A binder at this site had to cover exposed aromatic side chains on a β-sheet while accommodating the glutamates, lysines and histidine that lay among and around them. The site belonged to the molybdopterin synthase sulfur carrier subunit from Pseudomonadota, and the binder was a nanobody (VHH). All complex structures were predicted, and every effect on binding was computed from those models rather than measured.

Target sequence: MHLKIFFFAELRERMNREFIESEFQGVKNVRELQEKLEEKFEVLRGCFAESKLIKIAINHEYRSLDAELRDGDEVAFFPPVTGG

Starting nanobody: EVQLVESGGGLVQAGGSLRLSCAASGSSGYILIQRWYRQAPGKQRELVASIFASGTAEYVDSVKGRFTISRDNAENTLYLQMNSLKPEDTAVYYCWDWTLDYDVHTYWGQGTQVTVSS

Modelled complex:
Amino acid sequence: MHLKIFFFAELRERMNREFIESEFQGVKNVRELQEKLEEKFEVLRGCFAESKLIKIAINHEYRSLDAELRDGDEVAFFPPVTGG
Amino acid sequence: EVQLVESGGGLVQAGGSLRLSCAASGSSGYILIQRWYRQAPGKQRELVASIFASGTAEYVDSVKGRFTISRDNAENTLYLQMNSLKPEDTAVYYCWDWTLDYDVHTYWGQGTQVTVSS
């Protein structure tokens, strides 16, 4: 499946780019996508750990790790908004 | 709330230029991505151009080299400079914001008509 994946805040800084666009096979949901991204990009290792509370959006709406992915989806990762 | 208002549309001859503006009011949160979309009669709304907070821009192939998306952060205004206009560029043009405060939000403008005569 073809995905466009956006990285914000610290994730963008680690990746040194706004997004990637790539083919992924055998990826059913966001959790599996995160695993593939950590395999492919060393700079992302540990970034999706549960304690990091990374937010997920699919097509500009918040979704969970169990959300199903479809061909052509725009997937975004960013840290939660922190209060002062 | 954010309110988006487009302006700058109109009737122009093929080969001409127009500059669209999208003014944002009531701004809150962090802008993630801004885009221009267009919808021609009888067609689906399509992406035209995107700009990230960084200033990085992307374009669909049909407008590359002719259109330029830009942002004036001081005025909270998004622009689309359209050069070398063609009749097939005739559409209603919409600006779109994707923002973050404690949640993500999307906002659409009401649209501005662009008509390119042959």

Residues were numbered sequentially along each chain, not by an antibody scheme. Each mutant was made from and compared with the current lead, initially the starting nanobody.

The CDR3 mutant p.Trp98Ser had far lower predicted affinity. Binder Trp98 had rested against target Phe8, Ala57, His60 and Ala76 and hydrogen-bonded to the His60 backbone. With serine, the nanobody could not be placed reliably, probably because so small a side chain could not replace the indole's combination of broad surface and hydrogen-bond donor.

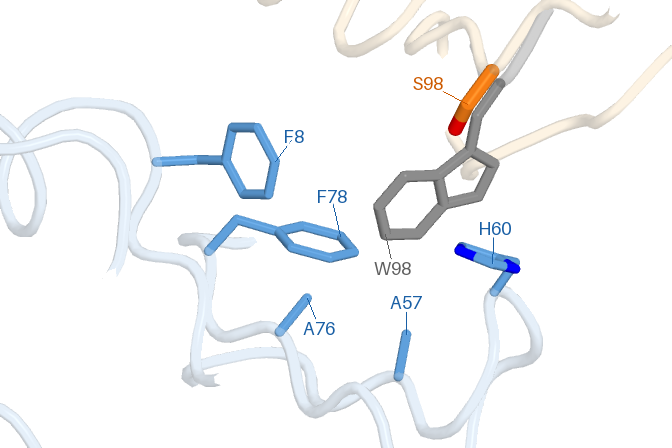
The p.Trp98Ser mutant laid onto the earlier pose, with the old side chain gray, the new one orange, and target Phe8, Ala57, His60, Ala76 and Phe78 blue. The close-ups each come from a single predicted structure, whose polar contacts are dashed; the text follows the consensus of the predictions, so the two can differ.

Predicted binding was also much weaker for p.Arg35His/p.Asp103Trp. In the current lead, CDR1 Arg35 formed a salt bridge with target Glu74, and CDR3 Asp103 lay against target Tyr62. The mutant gave no dependable binding geometry, so the cost of replacing the cation could not be separated from that of adding a bulky ring.

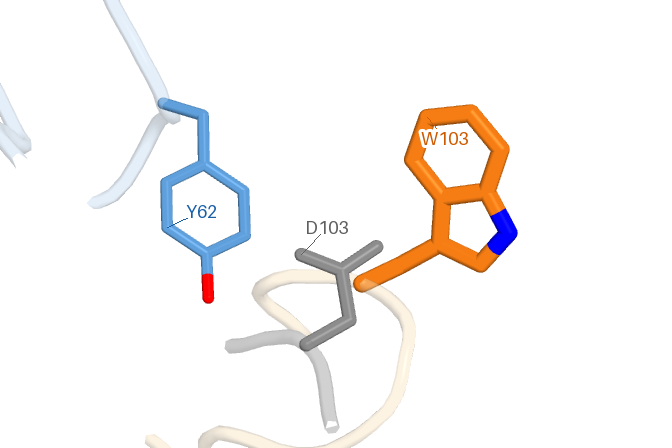
The p.Asp103Trp mutation beside target Tyr62.

The single mutant p.Arg35Ile scored far below the current lead. Isoleucine had no charge to offer target Glu74, and no convincing complex emerged, suggesting that hydrophobic bulk could not stand in for arginine.

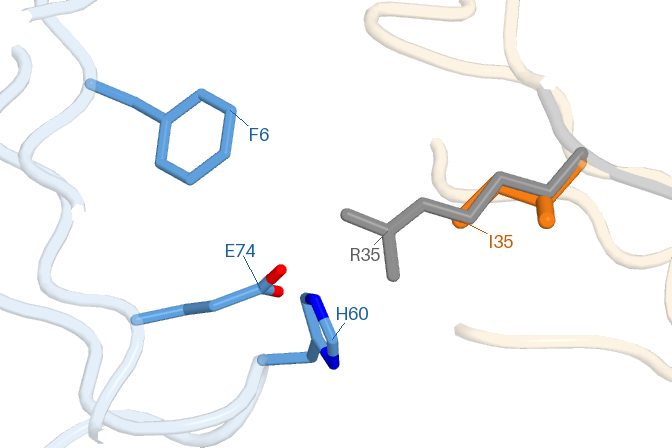
The p.Arg35Ile mutant laid onto the earlier pose, with target Phe6, His60 and Glu74.

At the same position, p.Arg35Asn gave a much poorer predicted binder, whose placement was again uncertain. Although polar, asparagine was neutral and probably too short to reproduce arginine's interaction with target Glu74.

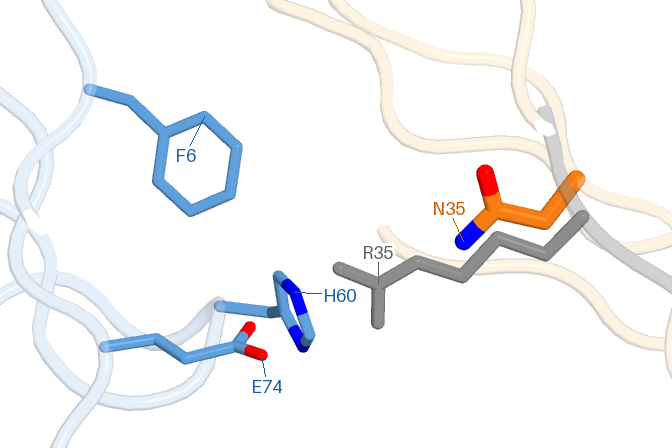
The p.Arg35Asn mutation with target Phe6, His60 and Glu74.

With p.Val104Glu in CDR3, predicted affinity was far lower. Binder Val104 had contacted target Glu61 and Tyr62, and the mutant had no well-defined binding mode. Placing a carboxylate beside Glu61 plausibly introduced repulsion where a nonpolar group had fitted.

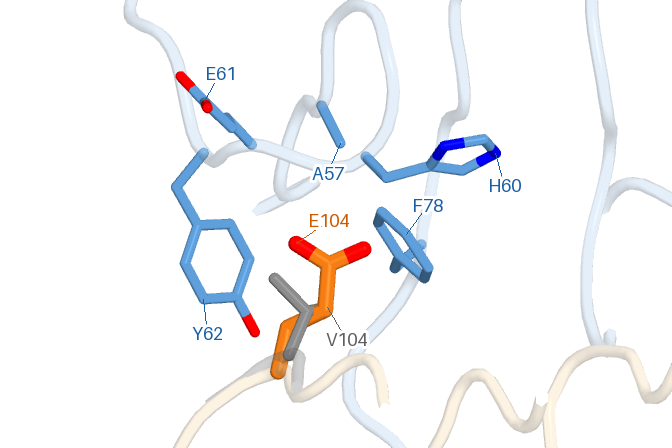
The p.Val104Glu mutation with target Glu61, Tyr62 and nearby residues.

The CDR1 mutant p.Ile33Val scored below the current lead. Isoleucine had covered target Phe6 and Phe8, whereas valine, one carbon smaller, only grazed Phe8. The hydrogen bond from binder Trp98 to the target His60 backbone also disappeared, hinting that this packing helped to seat CDR3.

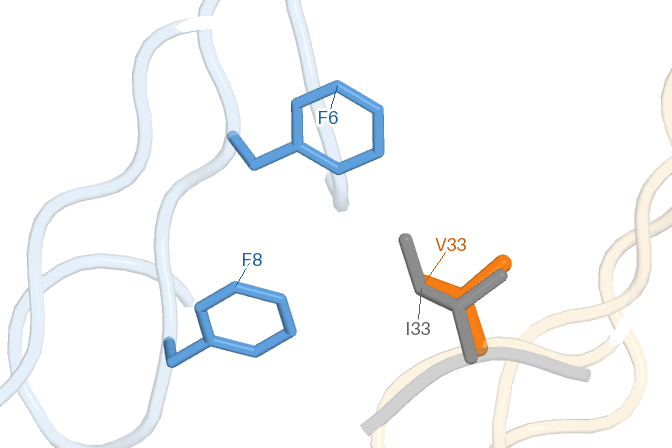
The p.Ile33Val mutation with target Phe6 and Phe8.

The double mutant p.Ala53Val/p.Val104Leu was a better predicted binder and replaced the starting nanobody as the current lead. Binder Leu104 kept the contacts with target Glu61 and Tyr62 and also reached Phe78. CDR2 position 53 made no persistent contact as either residue, while binder Glu58 came close to the like-charged target Glu21. Leucine's longer nonpolar reach was a plausible source of the gain, although neither mutation was tested alone.

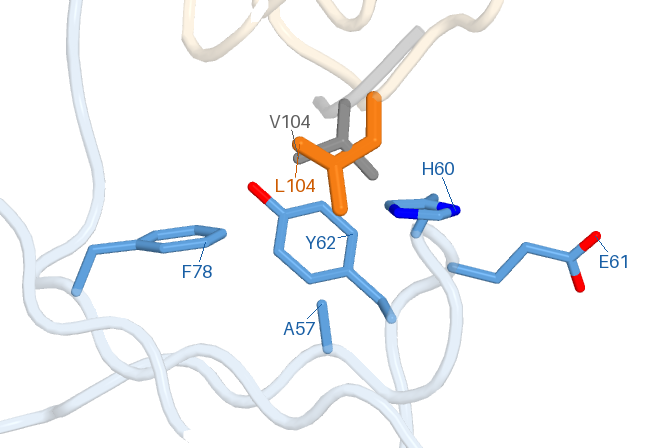
The p.Val104Leu mutation with target Glu61, Tyr62, Phe78 and nearby residues.

Predicted binding was weaker after p.Trp96Tyr in CDR3. Tyrosine still lay against target His60 and added a hydrogen bond to it, but binder Thr56 lost its contact with target Glu18. The new bond apparently did not compensate for the smaller ring or the change in CDR2.

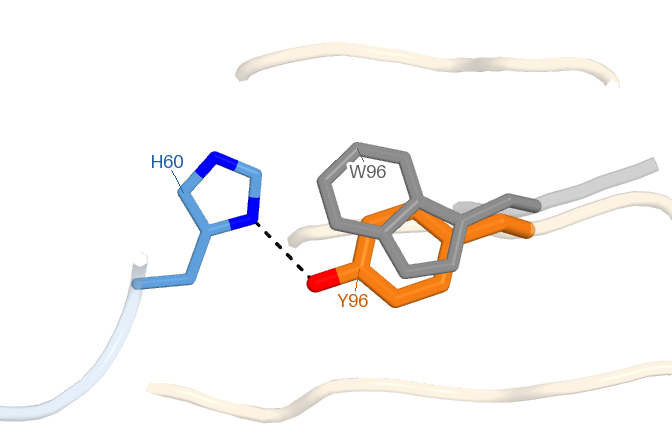
The p.Trp96Tyr mutation beside target His60.

The p.Arg35Lys mutant scored far below the current lead. Lysine retained the salt bridge with target Glu74, so the contacts did not explain the loss. Positive charge alone seemed insufficient, and arginine's flat guanidinium group, with its longer reach and richer hydrogen bonding, may have mattered.

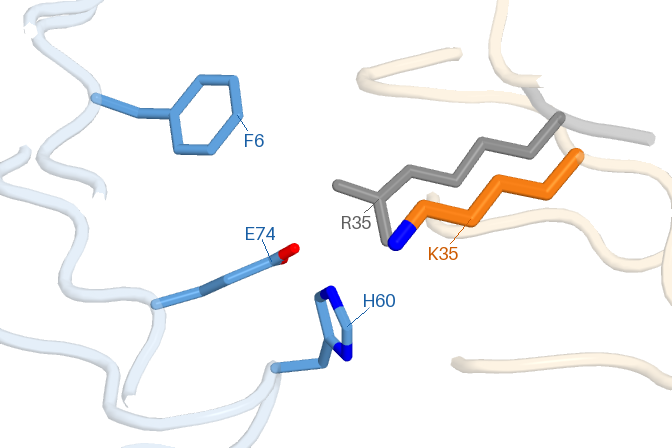
The p.Arg35Lys mutation with target Phe6, His60 and Glu74.

In CDR2, p.Glu58Phe left predicted affinity essentially unchanged and was not retained. Glutamate had formed a salt bridge with target Lys4 and touched Phe19, but sat near Glu21. Phenylalanine instead lay against target Glu18 and Phe19. Added packing and relief from repulsion may have offset the lost ion pair.

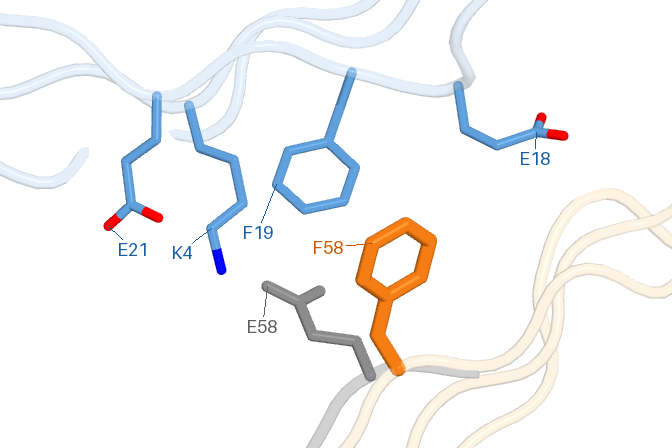
The p.Glu58Phe mutation with target Lys4, Glu18, Phe19 and Glu21.

Combining p.Trp96Ser/p.Leu104His produced a much poorer predicted binder. Binder Trp96 had covered target His60, and Leu104 had met target Glu61, Tyr62 and Phe78. No reliable complex was obtained. Both mutations put polar groups in place of hydrophobic surface, and either could have been responsible.

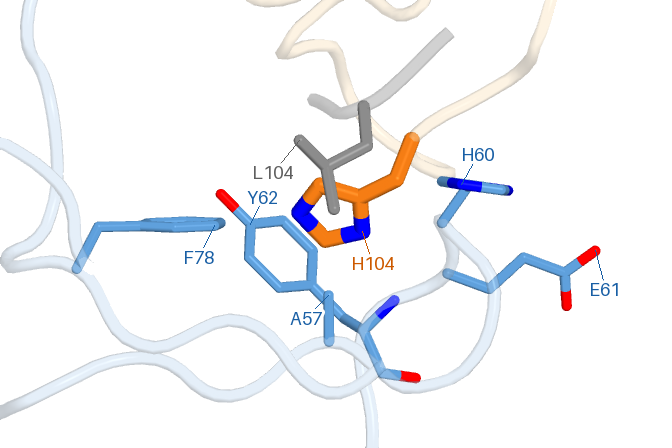
The p.Leu104His mutation laid onto the earlier pose, with target His60, Glu61, Tyr62 and Phe78.

For p.Arg35Leu/p.Asp103Asn, predicted binding was far weaker, and the nanobody's position was unresolved. Leucine could not form the salt bridge to target Glu74, which fitted the earlier losses at binder position 35. A contribution from neutralizing binder Asp103, previously against target Tyr62, could not be excluded.

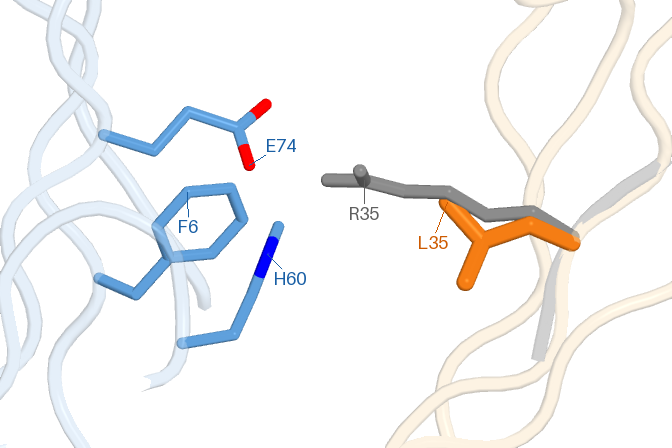
The p.Arg35Leu mutation laid onto the earlier pose, with target Phe6, His60 and Glu74.

The p.Leu32Ala/p.Leu100Glu mutant had much lower predicted affinity. CDR1 Leu32 had contacted target Phe8, and CDR3 Leu100 had contacted target Val81. Shortening one side chain and making the other acidic probably disrupted this packing, but the mutant gave no trustworthy model and the two effects were not separated.

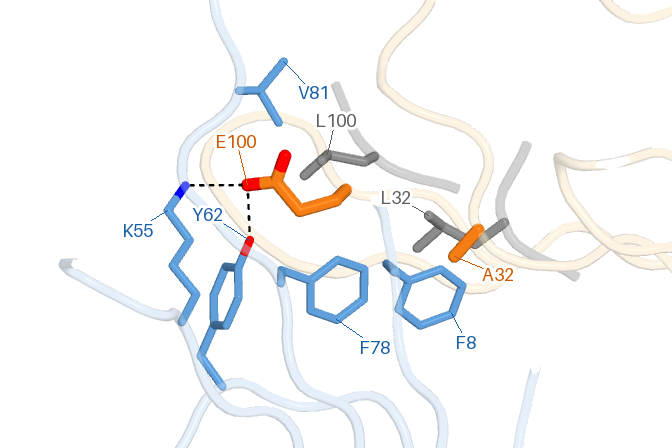
The p.Leu32Ala/p.Leu100Glu mutations with target Phe8, Lys55, Tyr62, Phe78 and Val81.

Truncation by p.Arg35Ala gave a mutant that scored far below the current lead. A methyl group could not pair with target Glu74, and no clear binding mode remained. Making room at this position thus appeared no more helpful than filling it differently.

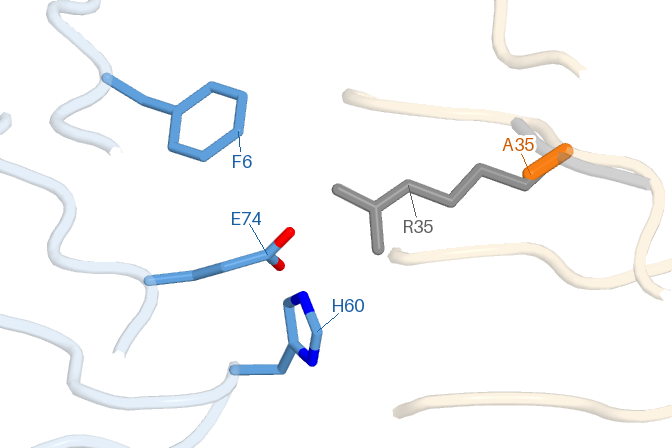
The p.Arg35Ala mutant laid onto the earlier pose, with target Phe6, His60 and Glu74.

Predicted affinity was higher for p.Phe52Leu/p.Leu100Arg, which became the current lead. Binder Arg100 kept the contact with target Val81, reached Phe78, and hydrogen-bonded to Tyr62 and the Pro79 backbone. In CDR2, Leu52 still met target Phe6 and Glu18 but no longer Phe19, while binder Ile33 and Thr56 lost their packing against target Phe8 and Glu18, respectively. Arginine's aliphatic stem and polar tip may have outweighed these losses, though its effect was not isolated.

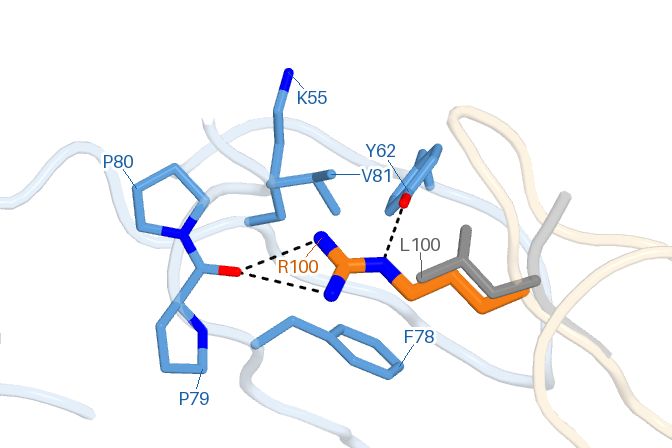
The p.Leu100Arg mutation with target Tyr62, Phe78, Pro79, Val81 and nearby residues.

The CDR2 mutation p.Ser54Gly made predicted binding stronger and was carried forward. Serine had hydrogen-bonded to target Glu18, which in the mutant was held by the backbone of binder Gly54, Gly55 and Thr56. Binder Val53 now reached target Phe8, although Arg100 lost its bond to the target Pro79 backbone. Glycine's conformational freedom probably let the loop turn its amide groups toward the carboxylate.

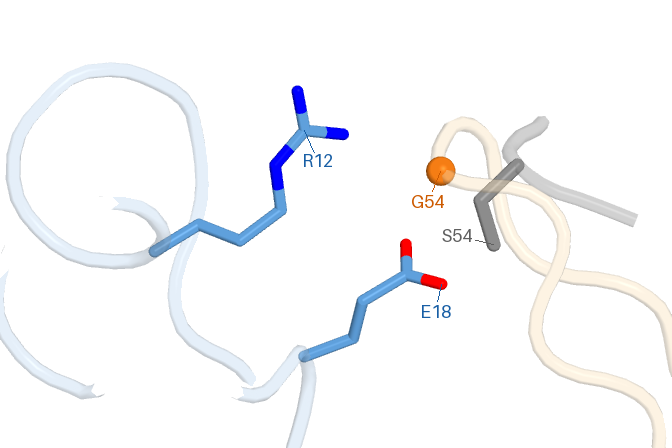
The p.Ser54Gly mutation with target Arg12 and Glu18.

The p.Val53Ala/p.Ala57Thr mutant scored about level with the current lead and was not adopted. Binder Ala53 gave up valine's contact with target Phe8 and only brushed Arg12 and Glu18, while binder position 57 made no lasting contact before or after. The valine contact therefore seemed dispensable, unless threonine compensated indirectly.

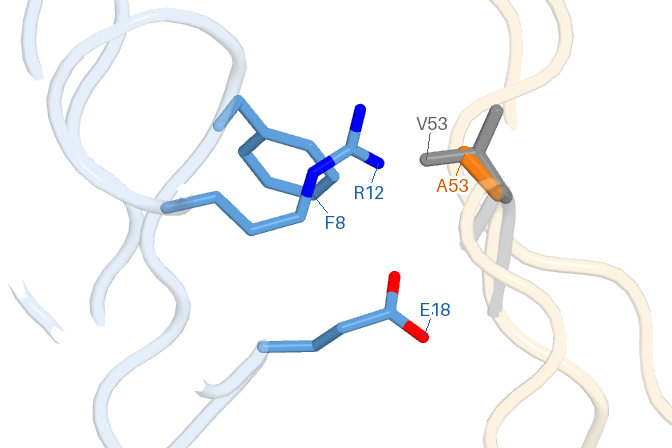
The p.Val53Ala mutation with target Phe8, Arg12 and Glu18.

The best design overall carried p.Phe52Leu/p.Ala53Val/p.Ser54Gly/p.Leu100Arg/p.Val104Leu. It was a far better predicted binder than the starting nanobody, and its interface was modelled with confidence.

Final nanobody: EVQLVESGGGLVQAGGSLRLSCAASGSSGYILIQRWYRQAPGKQRELVASILVGGTAEYVDSVKGRFTISRDNAENTLYLQMNSLKPEDTAVYYCWDWTRDYDLHTYWGQGTQVTVSS

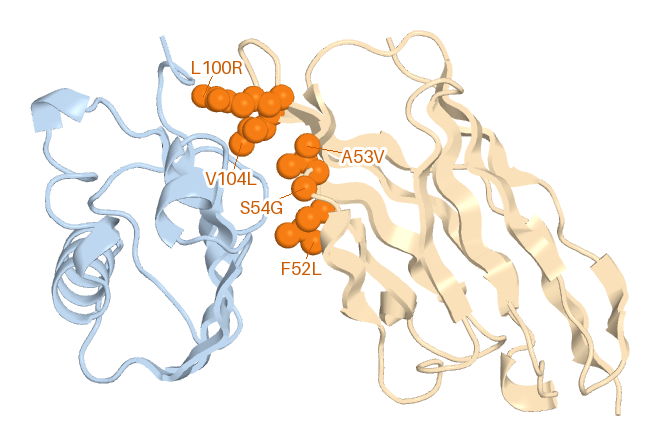
The final complex, with the target pale blue, the nanobody pale orange, and side chains differing from the start as orange spheres.

Taken together, the predictions favored large hydrophobic side chains over the target's aromatic patch of Phe6, Phe8 and Phe78. Binder Leu32, Ile33, Leu52 and Trp98 supplied this cover, with Trp96 against target His60. They also strongly favored arginine at binder position 35, opposite target Glu74, where even lysine was no substitute. Around this core, the preferred design had a nonpolar Leu104 beside target Glu61 and Tyr62, a long hydrogen-bond donor in Arg100 reaching target Tyr62 and Phe78, and Gly54 in a CDR2 loop whose backbone held target Glu18. Support for Leu52, Arg100 and Leu104 came only from paired mutations, and binder positions 53, 57 and 58 appeared tolerant of the changes tried.

The predictions disfavored replacing binder Arg35, shrinking Ile33, Trp96 or Trp98, and placing an acid at position 104. Less directly, they also argued against shortening Leu32, histidine at position 104 and an acid at position 100.